# Designing a minibinder against a sigma-70 family factor

The target is a sigma-70 family RNA polymerase sigma factor from a Planctomycetales bacterium. Its binding site is mostly helical, with nonpolar patches set among acidic and basic side chains.

Target sequence: METTSLSLLRRVRNPLDEAAWGRLVDLYAPFLHAWGRNAGLSDSDAADLVQEVLRVLVKKLPEFEYDPSKSFRSWLKTVTVNRAKNFHRAAANRPTVGVDSAIVHAAAVESEVDLFAEEEYRTFITKRLLELVKDEFKEDDWRAFQMQMFDEQPASRVAQELGISVNSAYLAKSRVLQRIREEAEELLE

Starting binder, a helical design of 67 residues: MNLEGLSPEERRRAIYRERYRRAKRAYRASGGNEYKKQSYETYWILYLQYVKGLSELEALRRLLRSR

Folding the sequences together gives this model.
């Protein structure tokens, strides 16, 4: 059952790859919701924004006229910002308890802070990727990776503590790092 | 929050301090909502990096150990 590791973005071009689409949603739904909240949308409007952006992704990625020379992050940012403007326009037009003015002003402030959106994107996606990739590995493989990479323990100590060979500890670390690098490169570019 | 007169670094620090505070409060008030948990943890990492001066690796290490 070992397959060549294909990046998430390459897999979602296949509309029948439901696992890849589920992974994309798991990765990006919390990000889009958080972004919408930071842009001044209510919880319910942020949830609607997530649905709208994911609907665009479902439609556009399989039919792909997307230029591969452009990053997925840049394209997603454009889609998300444009959809968020629709929510701000609707909110600005409704007579409500002062919230409409705050939403419009928050959107203006958020546009000046968009330079920091890249930091938020990178951090959110990296953290989420670590969480999602963890589920692909056996507990001992993930533990070996974590102890070597984050706790900076030598493979010999990791092998002793986990009851595995030193070679198995090196291989576990290598497999996890390769999996993360494959996803991170295309998503974070 | 008043960001006028701040240098770019001071402004970034103030922004991430505030976003962390808001995300933490929202998560705790929600009783464990998953979207708010993801936001809270992300802003905790950003707070550690830009307010406390930790590297990305060190901030990630703290997150992983908190689990």
């Amino acid at each position: 059952m070992e397959t060549t590791s294909l990046s998430l973005l390459r897999r979602v071009r296949n509309p029948l790859d439901e696992a890849a689409w589920g992974r994309l949603v798991d990765l990006y739904a919390p990000f889009l919701h958080a972004w919408g909240r930071n842009a001044g949308l209510s919880d319910s409007d942020a949830a609607d924004l997530v649905q709208e952006v994911l609907r665009v992704l479902v439609k556009k990625l399989p039919e792909f006229e997307y230029d591969p020379s452009k990053s997925f992050r840049s394209w997603l940012k454009t889609v998300t910002v444009n959809r968020a403007k629709n929510f701000h326009r609707a909110a600005a037009n409704r007579p409500t308890v002062g919230v409409d003015s705050a939403i419009v002003h928050a959107a203006a402030v958020e546009s000046e802070v968009d330079l920091f959106a890249e930091e938020e994107y990178r951090t959110f996606i990296t953290k989420r990727l670590l969480e999602l990739v963890k589920d692909e590995f056996k507990e001992d493989d993930w533990r070996a990776f974590q102890m070597q990479m984050f706790d900076e323990q030598p493979a010999s100590r990791v092998a002793q503590e986990l009851g595995i060979s030193v070679n198995s500890a090196y291989l576990a670390k290598s497999r996890v790092l390769q999996r993360i690098r494959e996803e991170a490169e295309e998503l974070l570019e | 929050m008043n960001l006028e007169g701040l240098s770019p670094e001071e402004r970034r620090r103030a922004i991430y301090r505030e976003r962390y505070r808001r995300a933490k409060r929202a998560y705790r008030a929600s009783g464990g909502n998953e979207y708010k948990k993801q936001s809270y943890e992300t802003y905790w990492i950003l707070y550690l990096q830009y307010v406390k001066g930790l590297s990305e690796l060190e901030a990630l290490r703290r997150l992983l150990r908190s689990r």

None of these binders has been made or tested, so all structures and binding effects are predictions. Each candidate carries one mutation and is compared with the parent, the best design up to that point.

## Helix 3 and the margins of the interface

Is Leu60Ile a neutral change as far as binding goes?

Result: No, it is predicted to be detrimental. In binder helix 3, Leu60 rests against target Leu130 and Phe150, and isoleucine reaches both. The contacts do not explain the loss, though branching nearer the backbone may suit the helix or the patch less well.

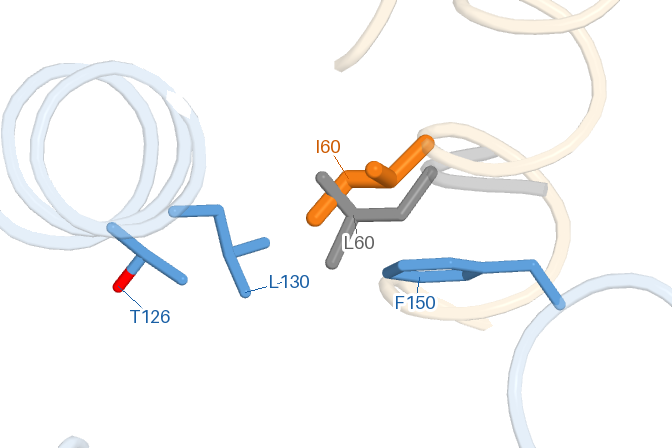
Leu60Ile, with the old side chain in gray, the new one in orange, and target Thr126, Leu130 and Phe150 in blue. Here and below, any dashes link polar atoms that lie close in one sampled model; the text follows the consensus of the predictions, so the two can differ.

Would Glu34Gly tighten or loosen the grip on the target?

Result: Loosen it greatly, according to the prediction. Glu34, in binder helix 2, only grazes target Arg128, yet the candidate cannot be placed reliably on the target. Flexible glycine may destabilize the helix.

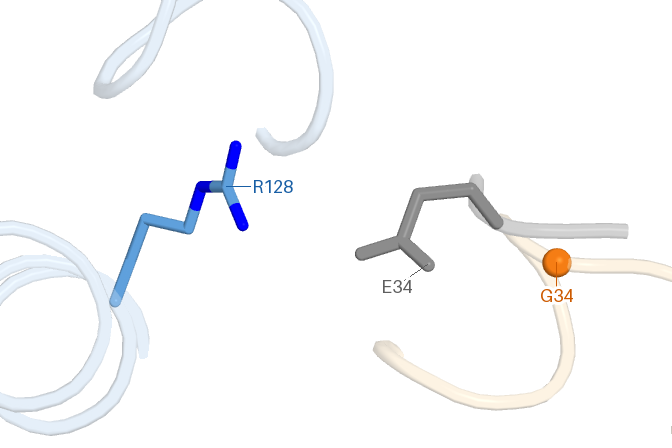
Glu34Gly, shown with target Arg128.

Is Arg12Lys a gain-of-affinity mutation?

Result: No, predicted affinity is about the same, and the parent stays. Arg12, in binder helix 1, has no persistent partner on the target. Lysine keeps the positive charge and forms a salt bridge with target Glu119, without evident benefit.

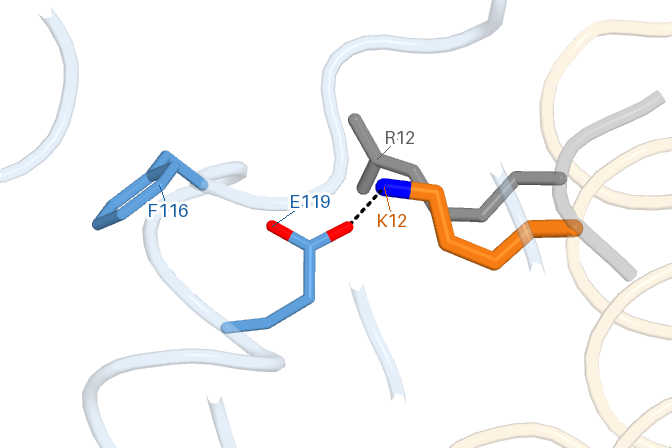
Arg12Lys, shown with target Phe116 and Glu119.

## Tyrosines and arginine on helices 1 and 2

Does Tyr35Pro leave binding as it is?

Result: No, modelled binding suffers. Tyr35, in binder helix 2, lies against target Ala29, Pro30 and His33, whereas proline retains only His33. Losing the broad ring probably leaves this patch poorly covered.

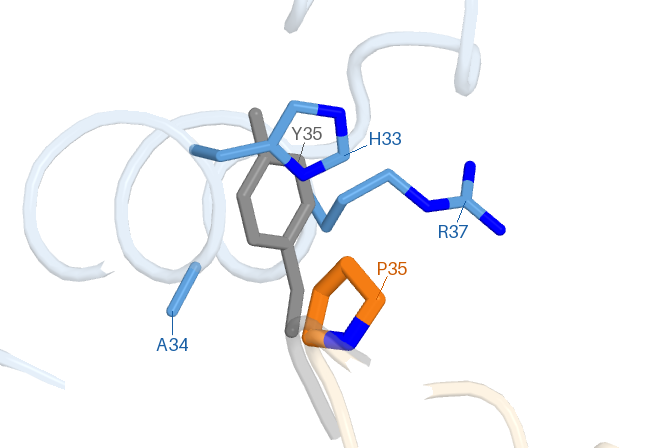
Tyr35Pro with target His33, Ala34 and Arg37, the old binder overlaid on the new pose.

Would Tyr16Met strengthen or weaken the hold on the target?

Result: The computed hold is much weaker. Tyr16, in binder helix 1, leans on target Glu120. Methionine keeps that contact and adds target Val113, but binder Arg19 and Tyr43 lose touch with Glu120, and binder Thr42 with target Thr123. The tyrosine may help position the surrounding interface.

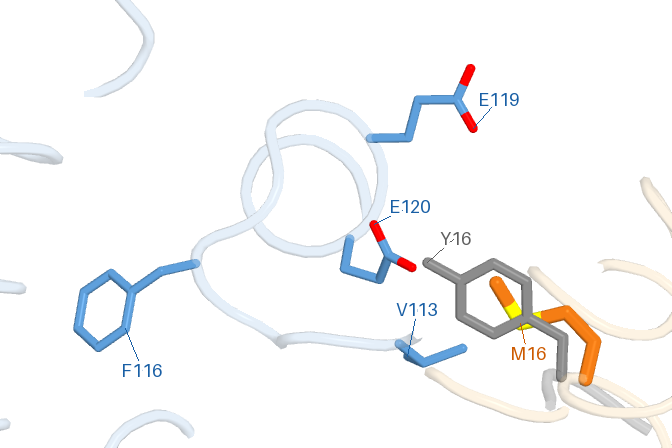
Tyr16Met, shown with target Val113, Phe116, Glu119 and Glu120.

Does Arg12Ile bring a gain in affinity?

Result: No, expected affinity falls sharply. Although the parent's arginine makes no lasting target contact, isoleucine leaves the binder without a dependable bound arrangement. Since lysine is tolerated, positive charge near this acidic stretch of the target may matter.

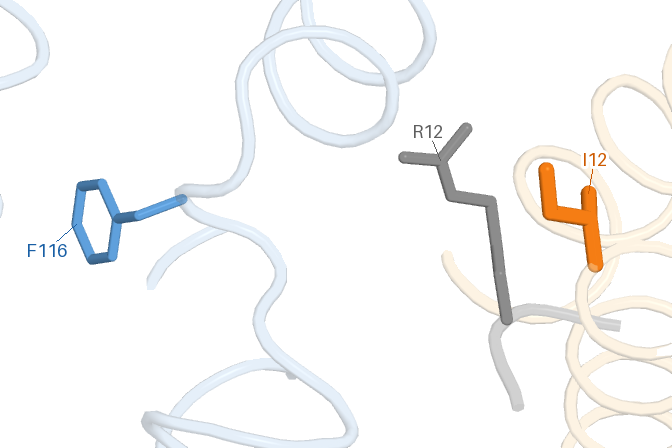
Arg12Ile, shown with target Phe116.

Is Tyr16Phe neutral for binding?

Result: No, it is predicted to be highly detrimental. Phenylalanine lacks only the hydroxyl, and it meets target Glu120 as tyrosine does. The contacts leave so large a loss unexplained.

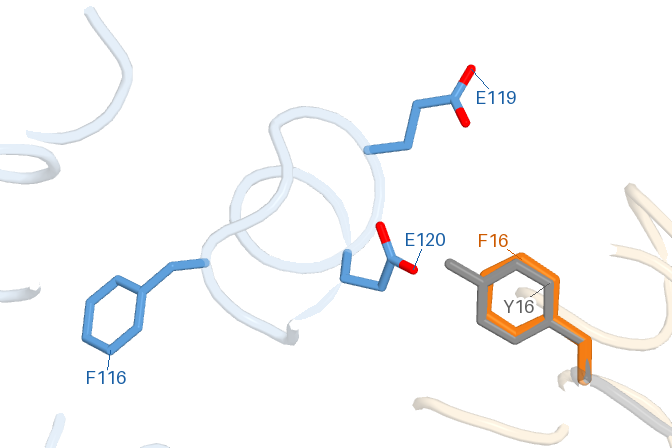
Tyr16Phe, shown with target Phe116, Glu119 and Glu120.

Would Arg12Trp tighten or loosen the grip?

Result: Loosen it considerably, as modelled. Neither arginine nor tryptophan engages the target steadily, so contacts offer no explanation. Together with lysine and isoleucine, this candidate suggests that the position needs charge more than bulk.

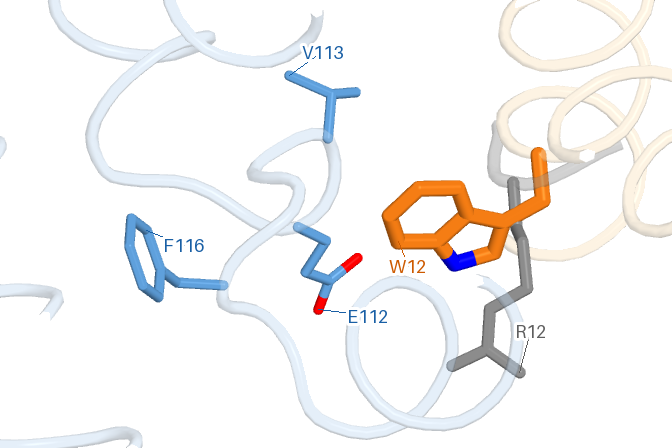
Arg12Trp, shown with target Glu112, Val113 and Phe116.

## The leucines and acidic contact of helices 2 and 3

Is Leu46Pro a gain-of-affinity mutation?

Result: No, it greatly reduces predicted affinity. Leu46, in binder helix 2, sits against target Glu119, Glu120 and Thr123. With proline, no convincing complex emerges, probably because it breaks the helix's backbone hydrogen bonding as well as removing leucine's surface.

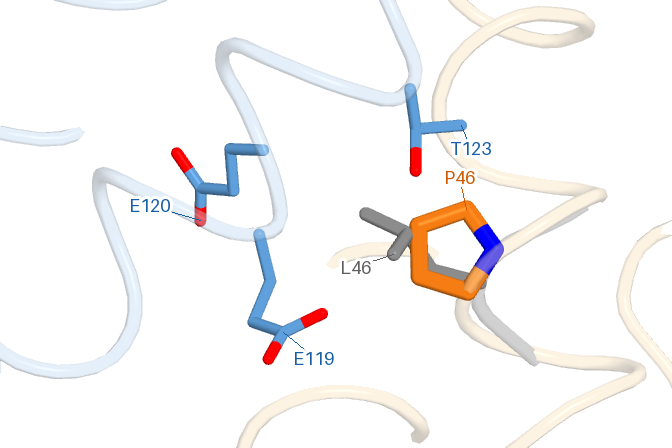
Leu46Pro overlaid on the parent's pose, with target Glu119, Glu120 and Thr123.

Is Leu60Ala a neutral change?

Result: No, it carries a large computed penalty. Leucine spans target Leu130 and Phe150, while alanine just brushes Phe150. Elsewhere, binder Glu34 gains a salt bridge to target Arg128, and binder Arg19 loses one to target Glu120. Given the isoleucine outcome, both size and shape appear to count at position 60.

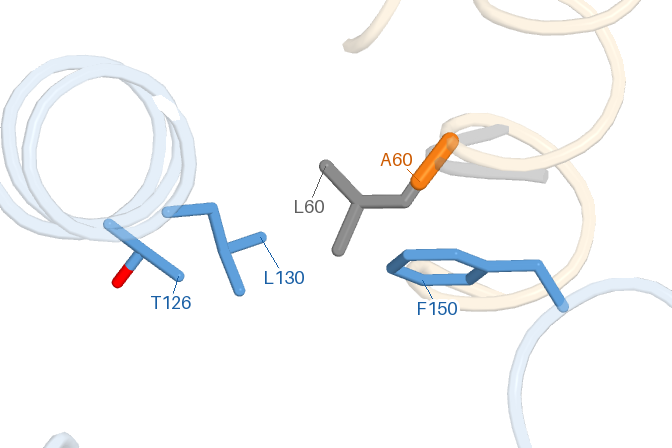
Leu60Ala, shown with target Thr126, Leu130 and Phe150.

Would Glu56Gln make binding tighter or looser?

Result: Much looser, in the prediction. Glu56, in binder helix 3, forms a salt bridge with target Arg122. Glutamine is similar in size but uncharged, and the candidate's placement becomes uncertain, which suggests that the charge pair helps anchor this helix.

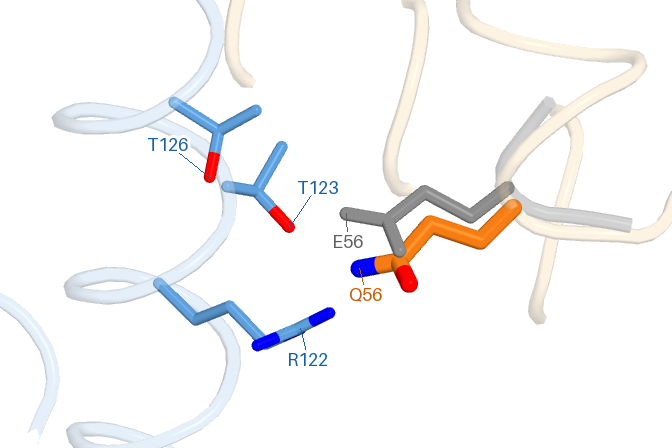
Glu56Gln overlaid on the parent's pose, with target Arg122, Thr123 and Thr126.

## Around target Pro30, Glu120 and Phe124

Does Tyr35Trp bring a gain in affinity?

Result: Yes, predicted affinity improves greatly, and this candidate becomes the parent. Tryptophan keeps tyrosine's contacts with target Ala29, Pro30 and His33 and also reaches Val50, so its larger ring system probably fills this mostly nonpolar patch better.

Other contacts shift too. Binder Arg19 gains target Asn38 and a salt bridge to Glu112, and binder Tyr43 meets target Phe124 as binder Gln38 leaves it. Binder Lys36 no longer lies close to the like charge of target Arg37.

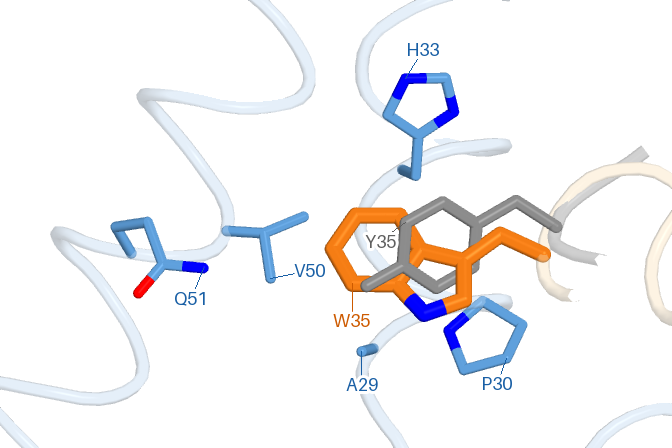
Tyr35Trp, shown with target Ala29, Pro30, His33, Val50 and Gln51.

Is Thr42Ser neutral as far as binding goes?

Result: No, it is predicted to be beneficial, and it joins Trp35 in the new parent. Thr42, in binder helix 2, touches target Thr123 and Phe124, while serine touches only Phe124. A lost contact does not itself explain a gain, but shedding a methyl group may let the helices settle together more comfortably.

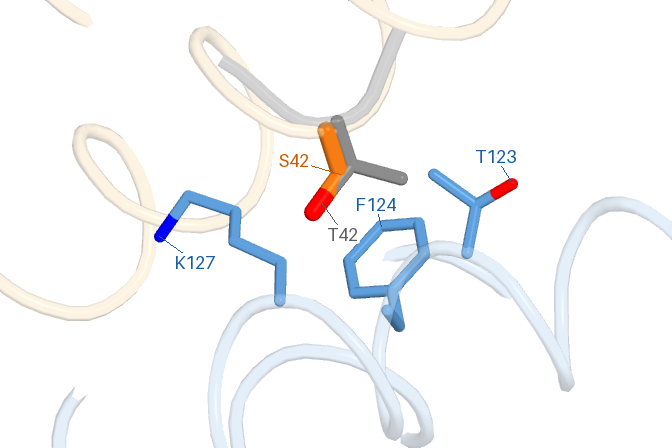
Thr42Ser, shown with target Thr123, Phe124 and Lys127.

Would Tyr16Phe tighten or loosen the grip of this parent?

Result: Neither, likely, as modelled binding is about the same, and tyrosine stays. Tyr16 now lies against target Glu119 and Glu120 and hydrogen-bonds to both. Phenylalanine keeps the packing without the hydrogen bonds. The same mutation is very costly in the starting design, so the improved interface may depend less on this hydroxyl.

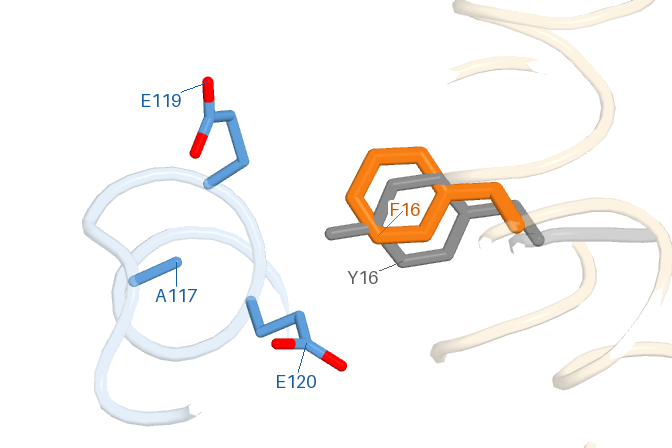
Tyr16Phe, shown with target Ala117, Glu119 and Glu120.

Is Tyr43Leu a gain-of-affinity mutation?

Result: No, computed affinity drops steeply. Tyr43, in binder helix 2, hydrogen-bonds to target Asn38 and Glu120 and presses against Glu120 and Phe124. Leucine hardly reaches Glu120. Tyrosine seems to bridge two parts of the target, though this mutation cannot separate the ring's role from the hydroxyl's.

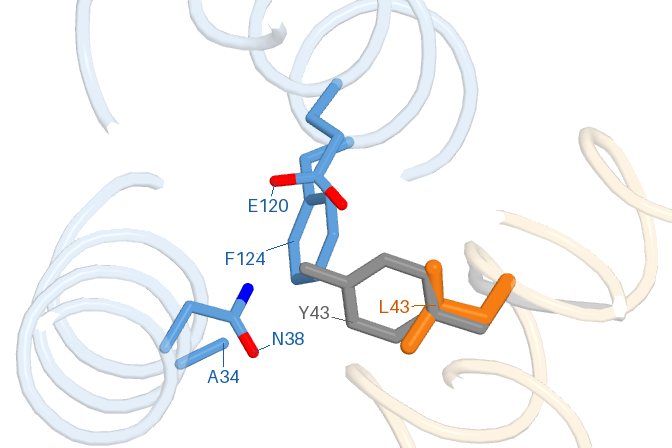
Tyr43Leu, shown with target Ala34, Asn38, Glu120 and Phe124.

## The whole interface

The best design is Tyr35Trp/Thr42Ser, predicted to bind far better than the starting binder and with a confidently modelled interface.

Final sequence: MNLEGLSPEERRRAIYRERYRRAKRAYRASGGNEWKKQSYESYWILYLQYVKGLSELEALRRLLRSR

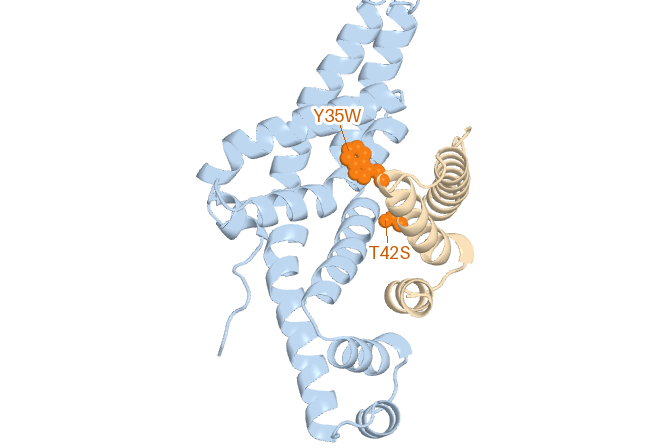
The final complex, with the target in pale blue, the binder in pale orange, and side chains that differ from the start as orange spheres.

What does this target want from a binder? On helix 2, the predictions favor tryptophan at position 35 to cover target Ala29, Pro30, His33 and Val50, a small serine at 42 beside target Phe124, and tyrosine at 43 to link target Asn38 and Glu120. They also favor keeping binder Leu46 against target Thr123 and the neighboring glutamates.

On helix 3, they favor a negative charge at 56 opposite target Arg122, and leucine at 60 against target Leu130 and Phe150. On helix 1, they favor a positive charge at 12, where arginine pairs with target Glu119 in the final design. Tyrosine is the safest choice at 16, with phenylalanine tolerated only in the improved parent.

The predictions argue against proline or glycine at the helix 2 positions tried, against shrinking the side chains at 35, 43 and 60, and against removing the charge at 12 or 56.